Biochemist: The site on this DUF2158 domain-containing protein from Burkholderiaceae mixes greasy side chains with polar ones and exposed backbone. How does an antibody Fv cover the former while satisfying the latter?

The target: MTATTSQQEQQGDIVPHTTPYQTGDVFRLKSGGRPMTATWVGPVAFAPGIWLICEWFDASGKPQQGMFDAATLEPIVHA

The starting heavy and light variable domains: VH: QVQLQESGPGLVAPSQSLSITCTVSGFSSPGYIVNWVRQPPGKGLEWLGMIFGEGLTAYNSALKSRLSISKDNSKSQVFLKMNSLHTDDTARYYCARFLLRKKRYWGQGTTLTVSS VL: DIVLTQSPASLSASVGETVTITCRASGNINGYLAWYQQKQGKSPQLLVYSASNLADGVPSRFSGSGSGTQYSLKINSLQPEDFGSYYCQHDNPLPMTFGGGTKLEIK

Structure prediction before any mutation:
Amino acid sequence: MTATTSQQEQQGDIVPHTTPYQTGDVFRLKSGGRPMTATWVGPVAFAPGIWLICEWFDASGKPQQGMFDAATLEPIVHA
Amino acid sequence: QVQLQESGPGLVAPSQSLSITCTVSGFSSPGYIVNWVRQPPGKGLEWLGMIFGEGLTAYNSALKSRLSISKDNSKSQVFLKMNSLHTDDTARYYCARFLLRKKRYWGQGTTLTVSS
Amino acid sequence: DIVLTQSPASLSASVGETVTITCRASGNINGYLAWYQQKQGKSPQLLVYSASNLADGVPSRFSGSGSGTQYSLKINSLQPEDFGSYYCQHDNPLPMTFGGGTKLEIK
């Protein structure tokens, strides 16, 4: 009996693919957390990897910002 | 509302050290980004360094050996320290944050005079 | 690090004139350029972000343009409140840097 891992295009689902990171896209930490909008994407001269600056509003409506290694984030296709 | 406010010693003798505090309000996340910029009298803006993520830092390469940026998340404060001051370090020192590409938040700045 | 070269370093013009300030980057910054106005004794204030977008509240007589390594700020029909210093600034790639500034004096 084969376990059909539906191949990578599993369906309809949430994270289908490895797209480039772009500003305007929505992410969350792979460890879980709330949605965040990317406002800056790029390398930095002083750390390896691709980095994102993400922004969101907390429950009281205050603006929040963080800078993240893209490797710690996963995209949200339907935010 | 996001606000930044610098406080520093005002007047310092050459060869001593500077510590300026930036107090940030309106944010609760410890991962926020703060930049330090200075402006000597009558001259242009010079980026000094930044702190980002959980405490990663980057510095202006010409000043790197004399600068240290750190933060205290429990007080929402970011600190700029500079050693071995010269009279050329006389300037107005700003902390600043950029939220979304179209928003720039700057403190009022604090003046440092280095004079013997 | 990217070097931004602003010109002219200073400029004098009459009310009602049109002026243009330029900013050249030492490498491609892909439109990640902002313009600031600074009045004496005050913090810099954002005029333009992403090369051509006006910040909220900025009069439409200001406009930014450019791409790649060449950028401009144009001020049409100068008003007395436009005197001061102007700076370009880029923020991608990091670290950011500033241009050397342009002092605009109005007669």

Structural biologist: Every structure and binding verdict here is computed, not measured. Numbering runs sequentially along each chain. Initially, the heavy loops lie against target Phe46, Ile53, Met67 and the strand bearing Gln65, while the third light loop meets target Trp40 and Val44.

Biochemist: Can you tell me whether heavy F98R improves or worsens binding?

Structural biologist: It is predicted to improve it. Phe98, in the third heavy loop, offers only a backbone hydrogen bond to target Gln65. Arginine keeps that, bonds to the target's Thr39 backbone and packs against its Trp40, probably helped by its reach and flat, charged tip. This design becomes the parent sequence.

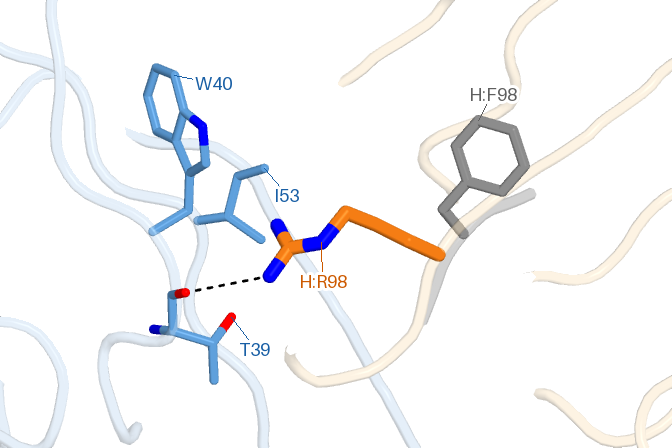
Heavy F98R near target Thr39, Trp40 and Ile53, with the old side chain gray, the new orange and the target blue. Each close-up shows one of several predicted models, with close polar atoms joined by dashes; the description keeps to bonds found in a majority of the models.

Biochemist: Could heavy I33F and L100P with light N92S weaken the interaction?

Structural biologist: Yes, the prediction is far worse, with no reliable pose. In the parent sequence, heavy Ile33 nestles against target Ile53 and Met67, heavy Leu100's backbone bonds to target Glu55, and light Asn92 bonds to the target's Val41 backbone. A ring might crowd the first spot and proline lacks a backbone NH, but the causes are inseparable. The edits are dropped.

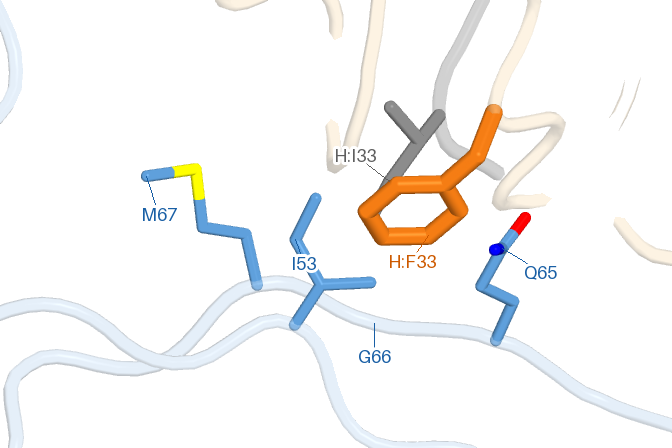
Heavy I33F beside target Ile53, Gln65, Gly66 and Met67.

Biochemist: Do heavy S29L and G53L weaken binding?

Structural biologist: Yes, severely in the model, so neither stays. Heavy Ser29 and Gly53 merely graze target Gln64 and Met67, respectively. Neither leucine finds a lasting contact, and heavy Arg98 loses its bond to target Thr39. The added bulk may disturb the loops.

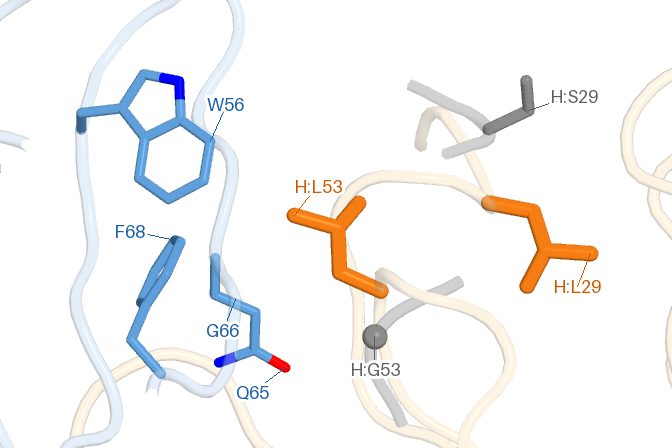
Heavy G53L and S29L near target Trp56, Gln65, Gly66 and Phe68, with the old binder overlaid on the new pose.

Biochemist: Would you expect heavy P30T with light P93L to destabilise the complex?

Structural biologist: Yes, I would expect a large loss, and both are discarded. No credible pose emerges. Heavy Pro30 only brushes target Gln64, whereas light Pro93 rests on target Pro43, so losing the latter's rigid ring is a plausible, unproven cause.

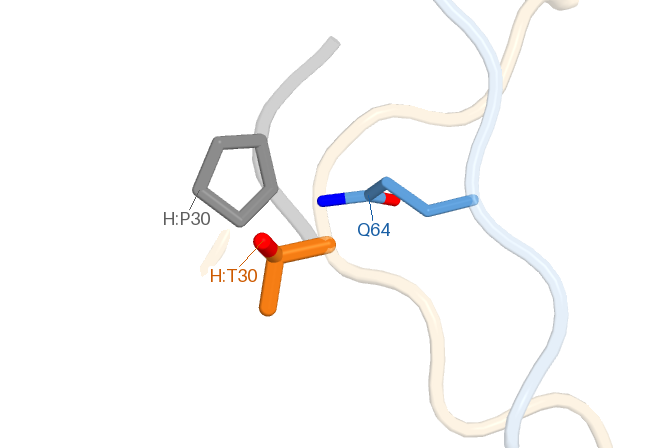
Heavy P30T near target Gln64, overlaid on the earlier pose.

Biochemist: Do heavy Y32F and F52W strengthen the binder's hold?

Structural biologist: Yes, predicted binding strengthens. In the first heavy loop, Tyr32 hardly reaches target Gln65, while phenylalanine lies along target Pro63, Gln64 and Gln65. In the second, Trp52 covers target Phe46 and Met67 as Phe52 does, with a broader ring. Better burial may outweigh the hydrogen bonds lost elsewhere. Both edits join the parent sequence.

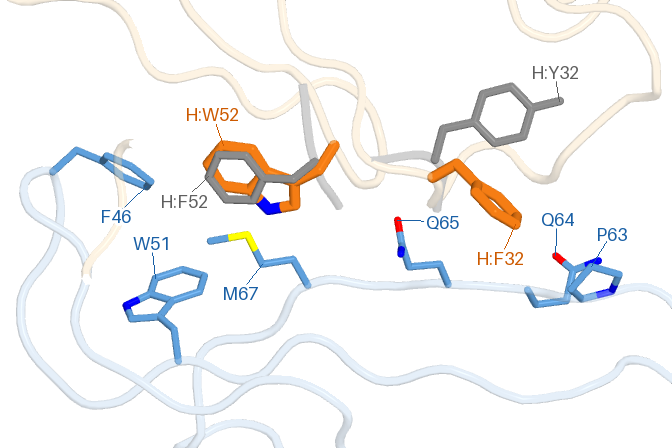
Heavy F52W and Y32F with target Phe46, Trp51, Pro63, Gln64, Gln65 and Met67.

Biochemist: Do heavy S28V and light L94I improve or worsen binding?

Structural biologist: Neither; the prediction looks neutral, so the parent sequence stands. Heavy position 28 has no stable contact either way. Light Ile94 keeps leucine's packing on target Trp40, Val44 and Met67 and its backbone bonds to target Pro43 and Ala45. It gains target Phe46, but heavy Met50 loses that contact.

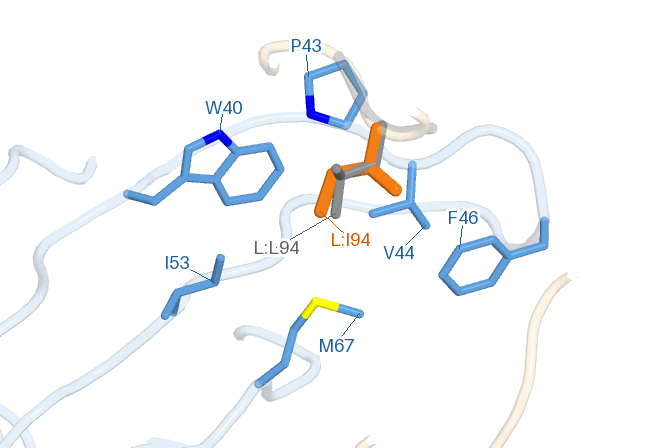
Light L94I among target Trp40, Pro43, Val44, Phe46, Ile53 and Met67.

Biochemist: Could heavy I33A and L100G weaken the interaction?

Structural biologist: Yes, the model suggests a drastic weakening and cannot place the binder reliably. Alanine would likely leave a gap where heavy Ile33 meets target Ile53, Gln65 and Met67. Glycine removes heavy Leu100's packing on target Glu55 and may loosen the loop. Neither is kept.

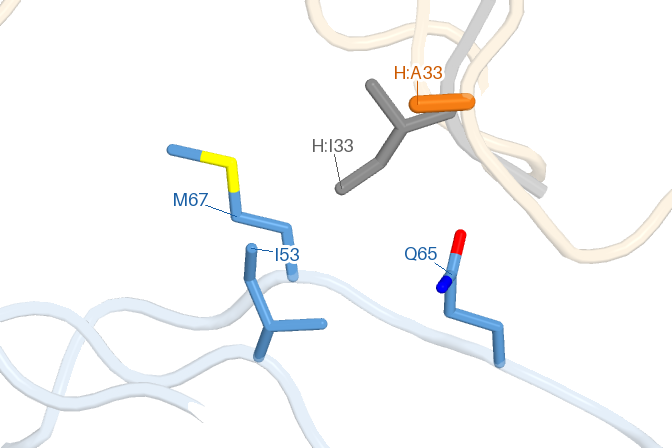
Heavy I33A near target Ile53, Gln65 and Met67, overlaid on the earlier pose.

Biochemist: Do heavy F32Q and L99E weaken binding?

Structural biologist: Yes, predicted binding falls sharply, leaving no trustworthy pose. Heavy Phe32 and Leu99 both pack on target Pro63, which polar replacements probably cover poorly. Glutamate would also sit near the target's like-charged Glu55. The parent sequence is unchanged.

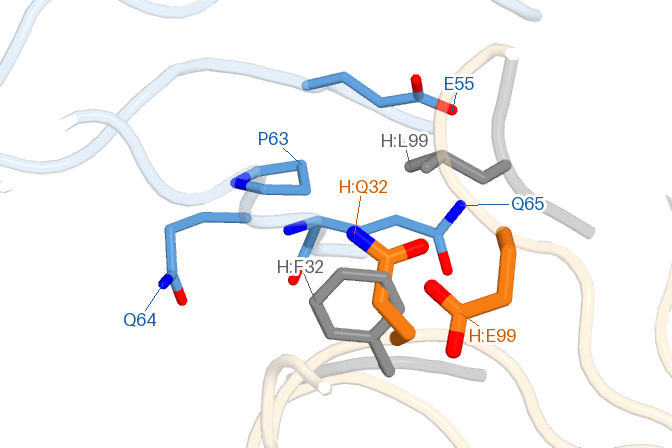
Heavy F32Q and L99E near target Glu55, Pro63, Gln64 and Gln65, overlaid on the earlier pose.

Biochemist: Would you expect light Y32K to destabilise the complex?

Structural biologist: Yes, it is predicted to be less stable, so tyrosine stays. Tyr32, in the first light loop, packs against target Trp40. Lysine exchanges that for a hydrogen bond to the target's Val41 backbone, apparently a poor trade in this setting.

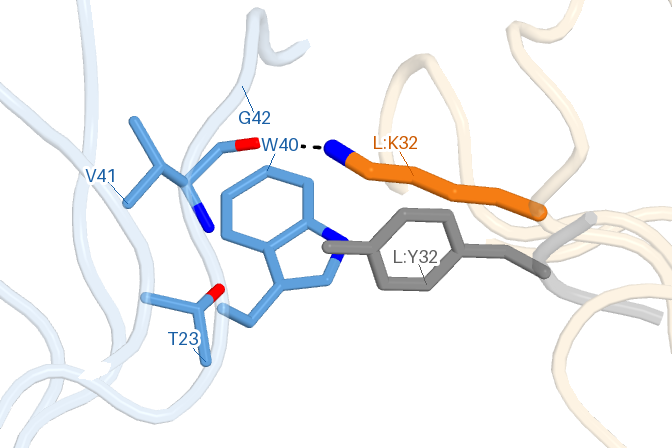
Light Y32K beside target Thr23, Trp40, Val41 and Gly42.

Biochemist: Do heavy M50L and A58L with light D91V strengthen the hold?

Structural biologist: No, modelled binding is much weaker, without a dependable pose. Heavy Met50 and Ala58 both touch target Phe46, where branched leucines may not fit. Light Asp91 makes a backbone hydrogen bond with target Trp40, which valine might disturb. Any could be responsible, and none is retained.

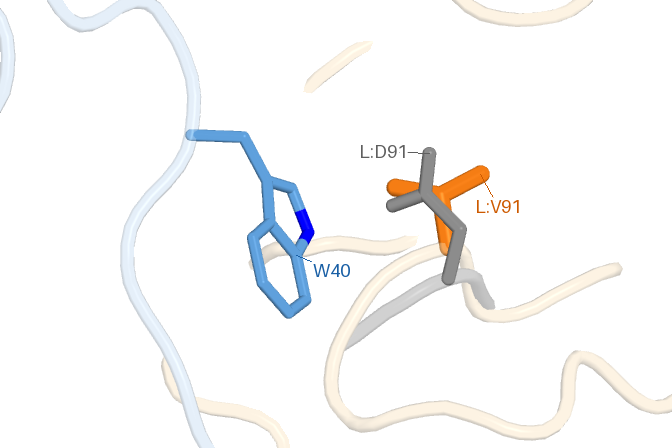
Light D91V near target Trp40, overlaid on the earlier pose.

Biochemist: Can you tell me whether heavy P30T, R97I and L99F with light L94I improve or worsen binding?

Structural biologist: Together they are predicted to improve it, giving a new parent sequence. Heavy Leu99 touches only target Pro63, while phenylalanine's broader face also covers target Glu55 and Gln65. Light Ile94 again adds target Phe46. Heavy Thr30 and Ile97 just skim target Gln64 and Gln65, replacing residues without stable contacts. Wider packing may explain the gain, but the pose also shifts, so no single edit earns the credit.

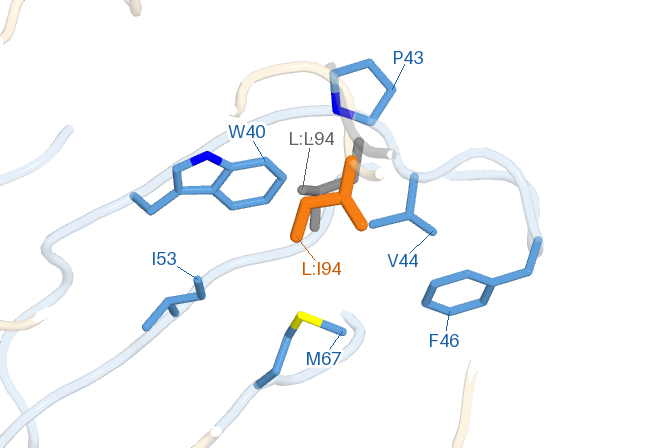
Light L94I with target Trp40, Pro43, Val44, Phe46, Ile53 and Met67.

Biochemist: Could heavy I97T and F99E with light N92S weaken the interaction?

Structural biologist: Yes, greatly by prediction; no convincing pose forms and all are dropped. Heavy Ile97 has little contact to lose, but glutamate replaces heavy Phe99's ring beside target Glu55, again suggesting repulsion. Serine may also be too short to replace light Asn92 against target Trp40 and Val41.

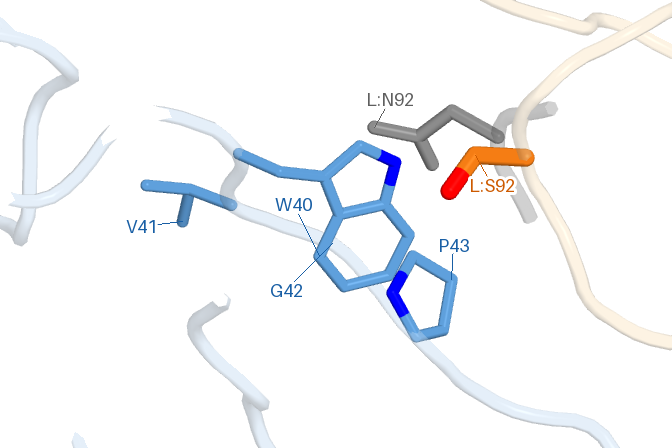
Light N92S near target Trp40, Val41, Gly42 and Pro43, overlaid on the earlier pose.

Biochemist: Do heavy W52I and R98Y with light N92S and I94S weaken binding?

Structural biologist: Yes, the computed loss is large, and the parent sequence stands. Heavy Ile52 keeps target Met67 but loses Phe46. Heavy Tyr98 gives up arginine's contacts with target Thr39 and Trp40. Light Ser92 loses the bond to target Val41, and light Ser94 retains none of isoleucine's packing or backbone bonds. Several anchors seem to go at once.

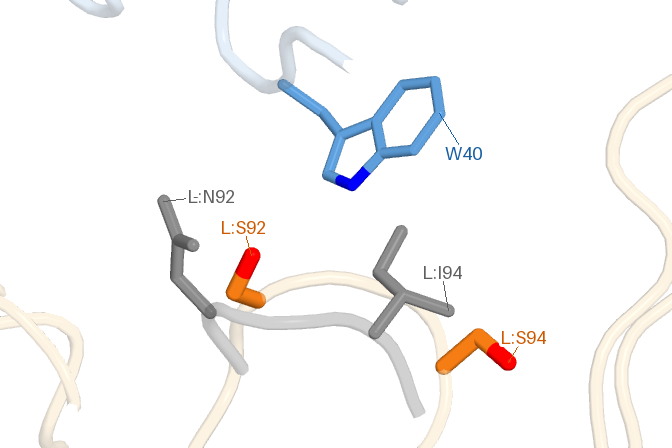
Light I94S and N92S near target Trp40, with the old binder overlaid on the new pose.

Biochemist: Would you expect heavy S28V and L100E with light Y32K to destabilise the complex?

Structural biologist: No, the model indicates stabilisation, and all three enter the parent sequence. Heavy Val28 surrenders serine's bonds to target Asp58 and Pro63, heavy Glu100 keeps the backbone bond to target Glu55, and light Lys32 again trades target Trp40 for Val41. Meanwhile heavy Phe32 regains packing along target Pro63 to Gln65. The contacts don't fully explain the gain, and since light Y32K alone scores worse, context seems to matter.

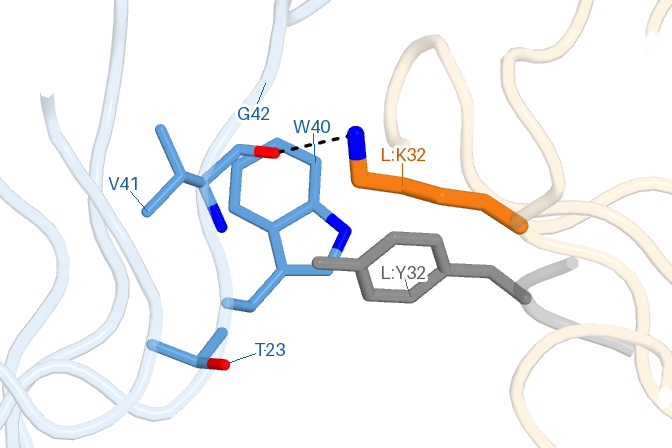
Light Y32K with target Thr23, Trp40, Val41 and Gly42.

Biochemist: Does heavy R98M strengthen the hold?

Structural biologist: No, predicted binding weakens, so arginine stays. Methionine keeps the backbone bond to target Gln65 but loses target Thr39 and Trp40, and light Asp91 also stops packing on that tryptophan. Length without a hydrogen-bonding tip appears insufficient.

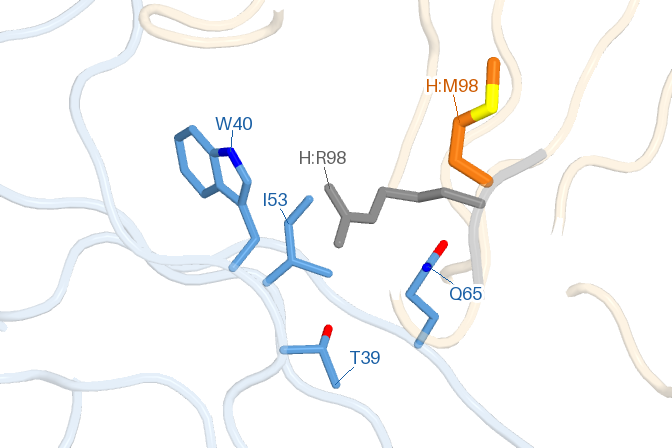
Heavy R98M beside target Thr39, Trp40, Ile53 and Gln65.

Biochemist: Which design is best overall?

Structural biologist: The one carrying heavy S28V, P30T, Y32F, F52W, R97I, F98R, L99F and L100E with light Y32K and L94I. It is predicted to bind far better than the start, with a confidently modelled interface.

Its sequence: VH: QVQLQESGPGLVAPSQSLSITCTVSGFVSTGFIVNWVRQPPGKGLEWLGMIWGEGLTAYNSALKSRLSISKDNSKSQVFLKMNSLHTDDTARYYCAIRFERKKRYWGQGTTLTVSS VL: DIVLTQSPASLSASVGETVTITCRASGNINGKLAWYQQKQGKSPQLLVYSASNLADGVPSRFSGSGSGTQYSLKINSLQPEDFGSYYCQHDNPIPMTFGGGTKLEIK

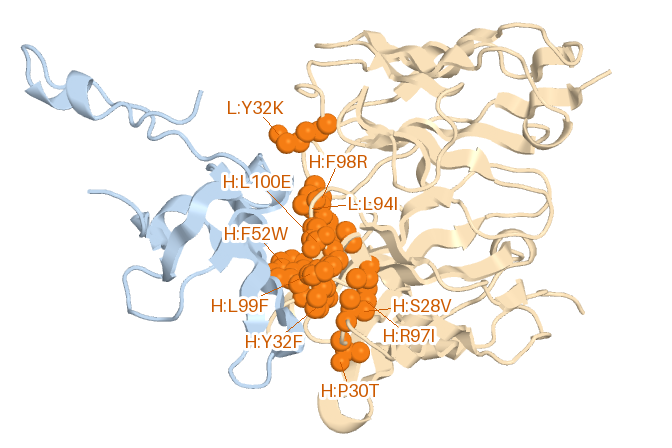
The final complex, target pale blue and binder pale orange, with side chains that differ from the start as orange spheres.

Biochemist: So what does this target want?

Structural biologist: The predictions most clearly favor heavy Arg98, reaching target Thr39 and Trp40, over phenylalanine or methionine. Mostly from combined edits, they also favor aromatic rings at heavy 32 and 99 over target Pro63, a large aromatic at heavy 52 over target Phe46 and Met67, and isoleucine at heavy 33. Light 94 suits leucine or isoleucine, with its backbone bonded to target Pro43 and Ala45, and light Asp91, Asn92 and Pro93 are best left alone.

Designs fare poorly in prediction with glutamate at heavy 99, proline or glycine at heavy 100, leucines at heavy 29 and 53, or shrunken hydrophobic anchors, though each of those comes with other edits.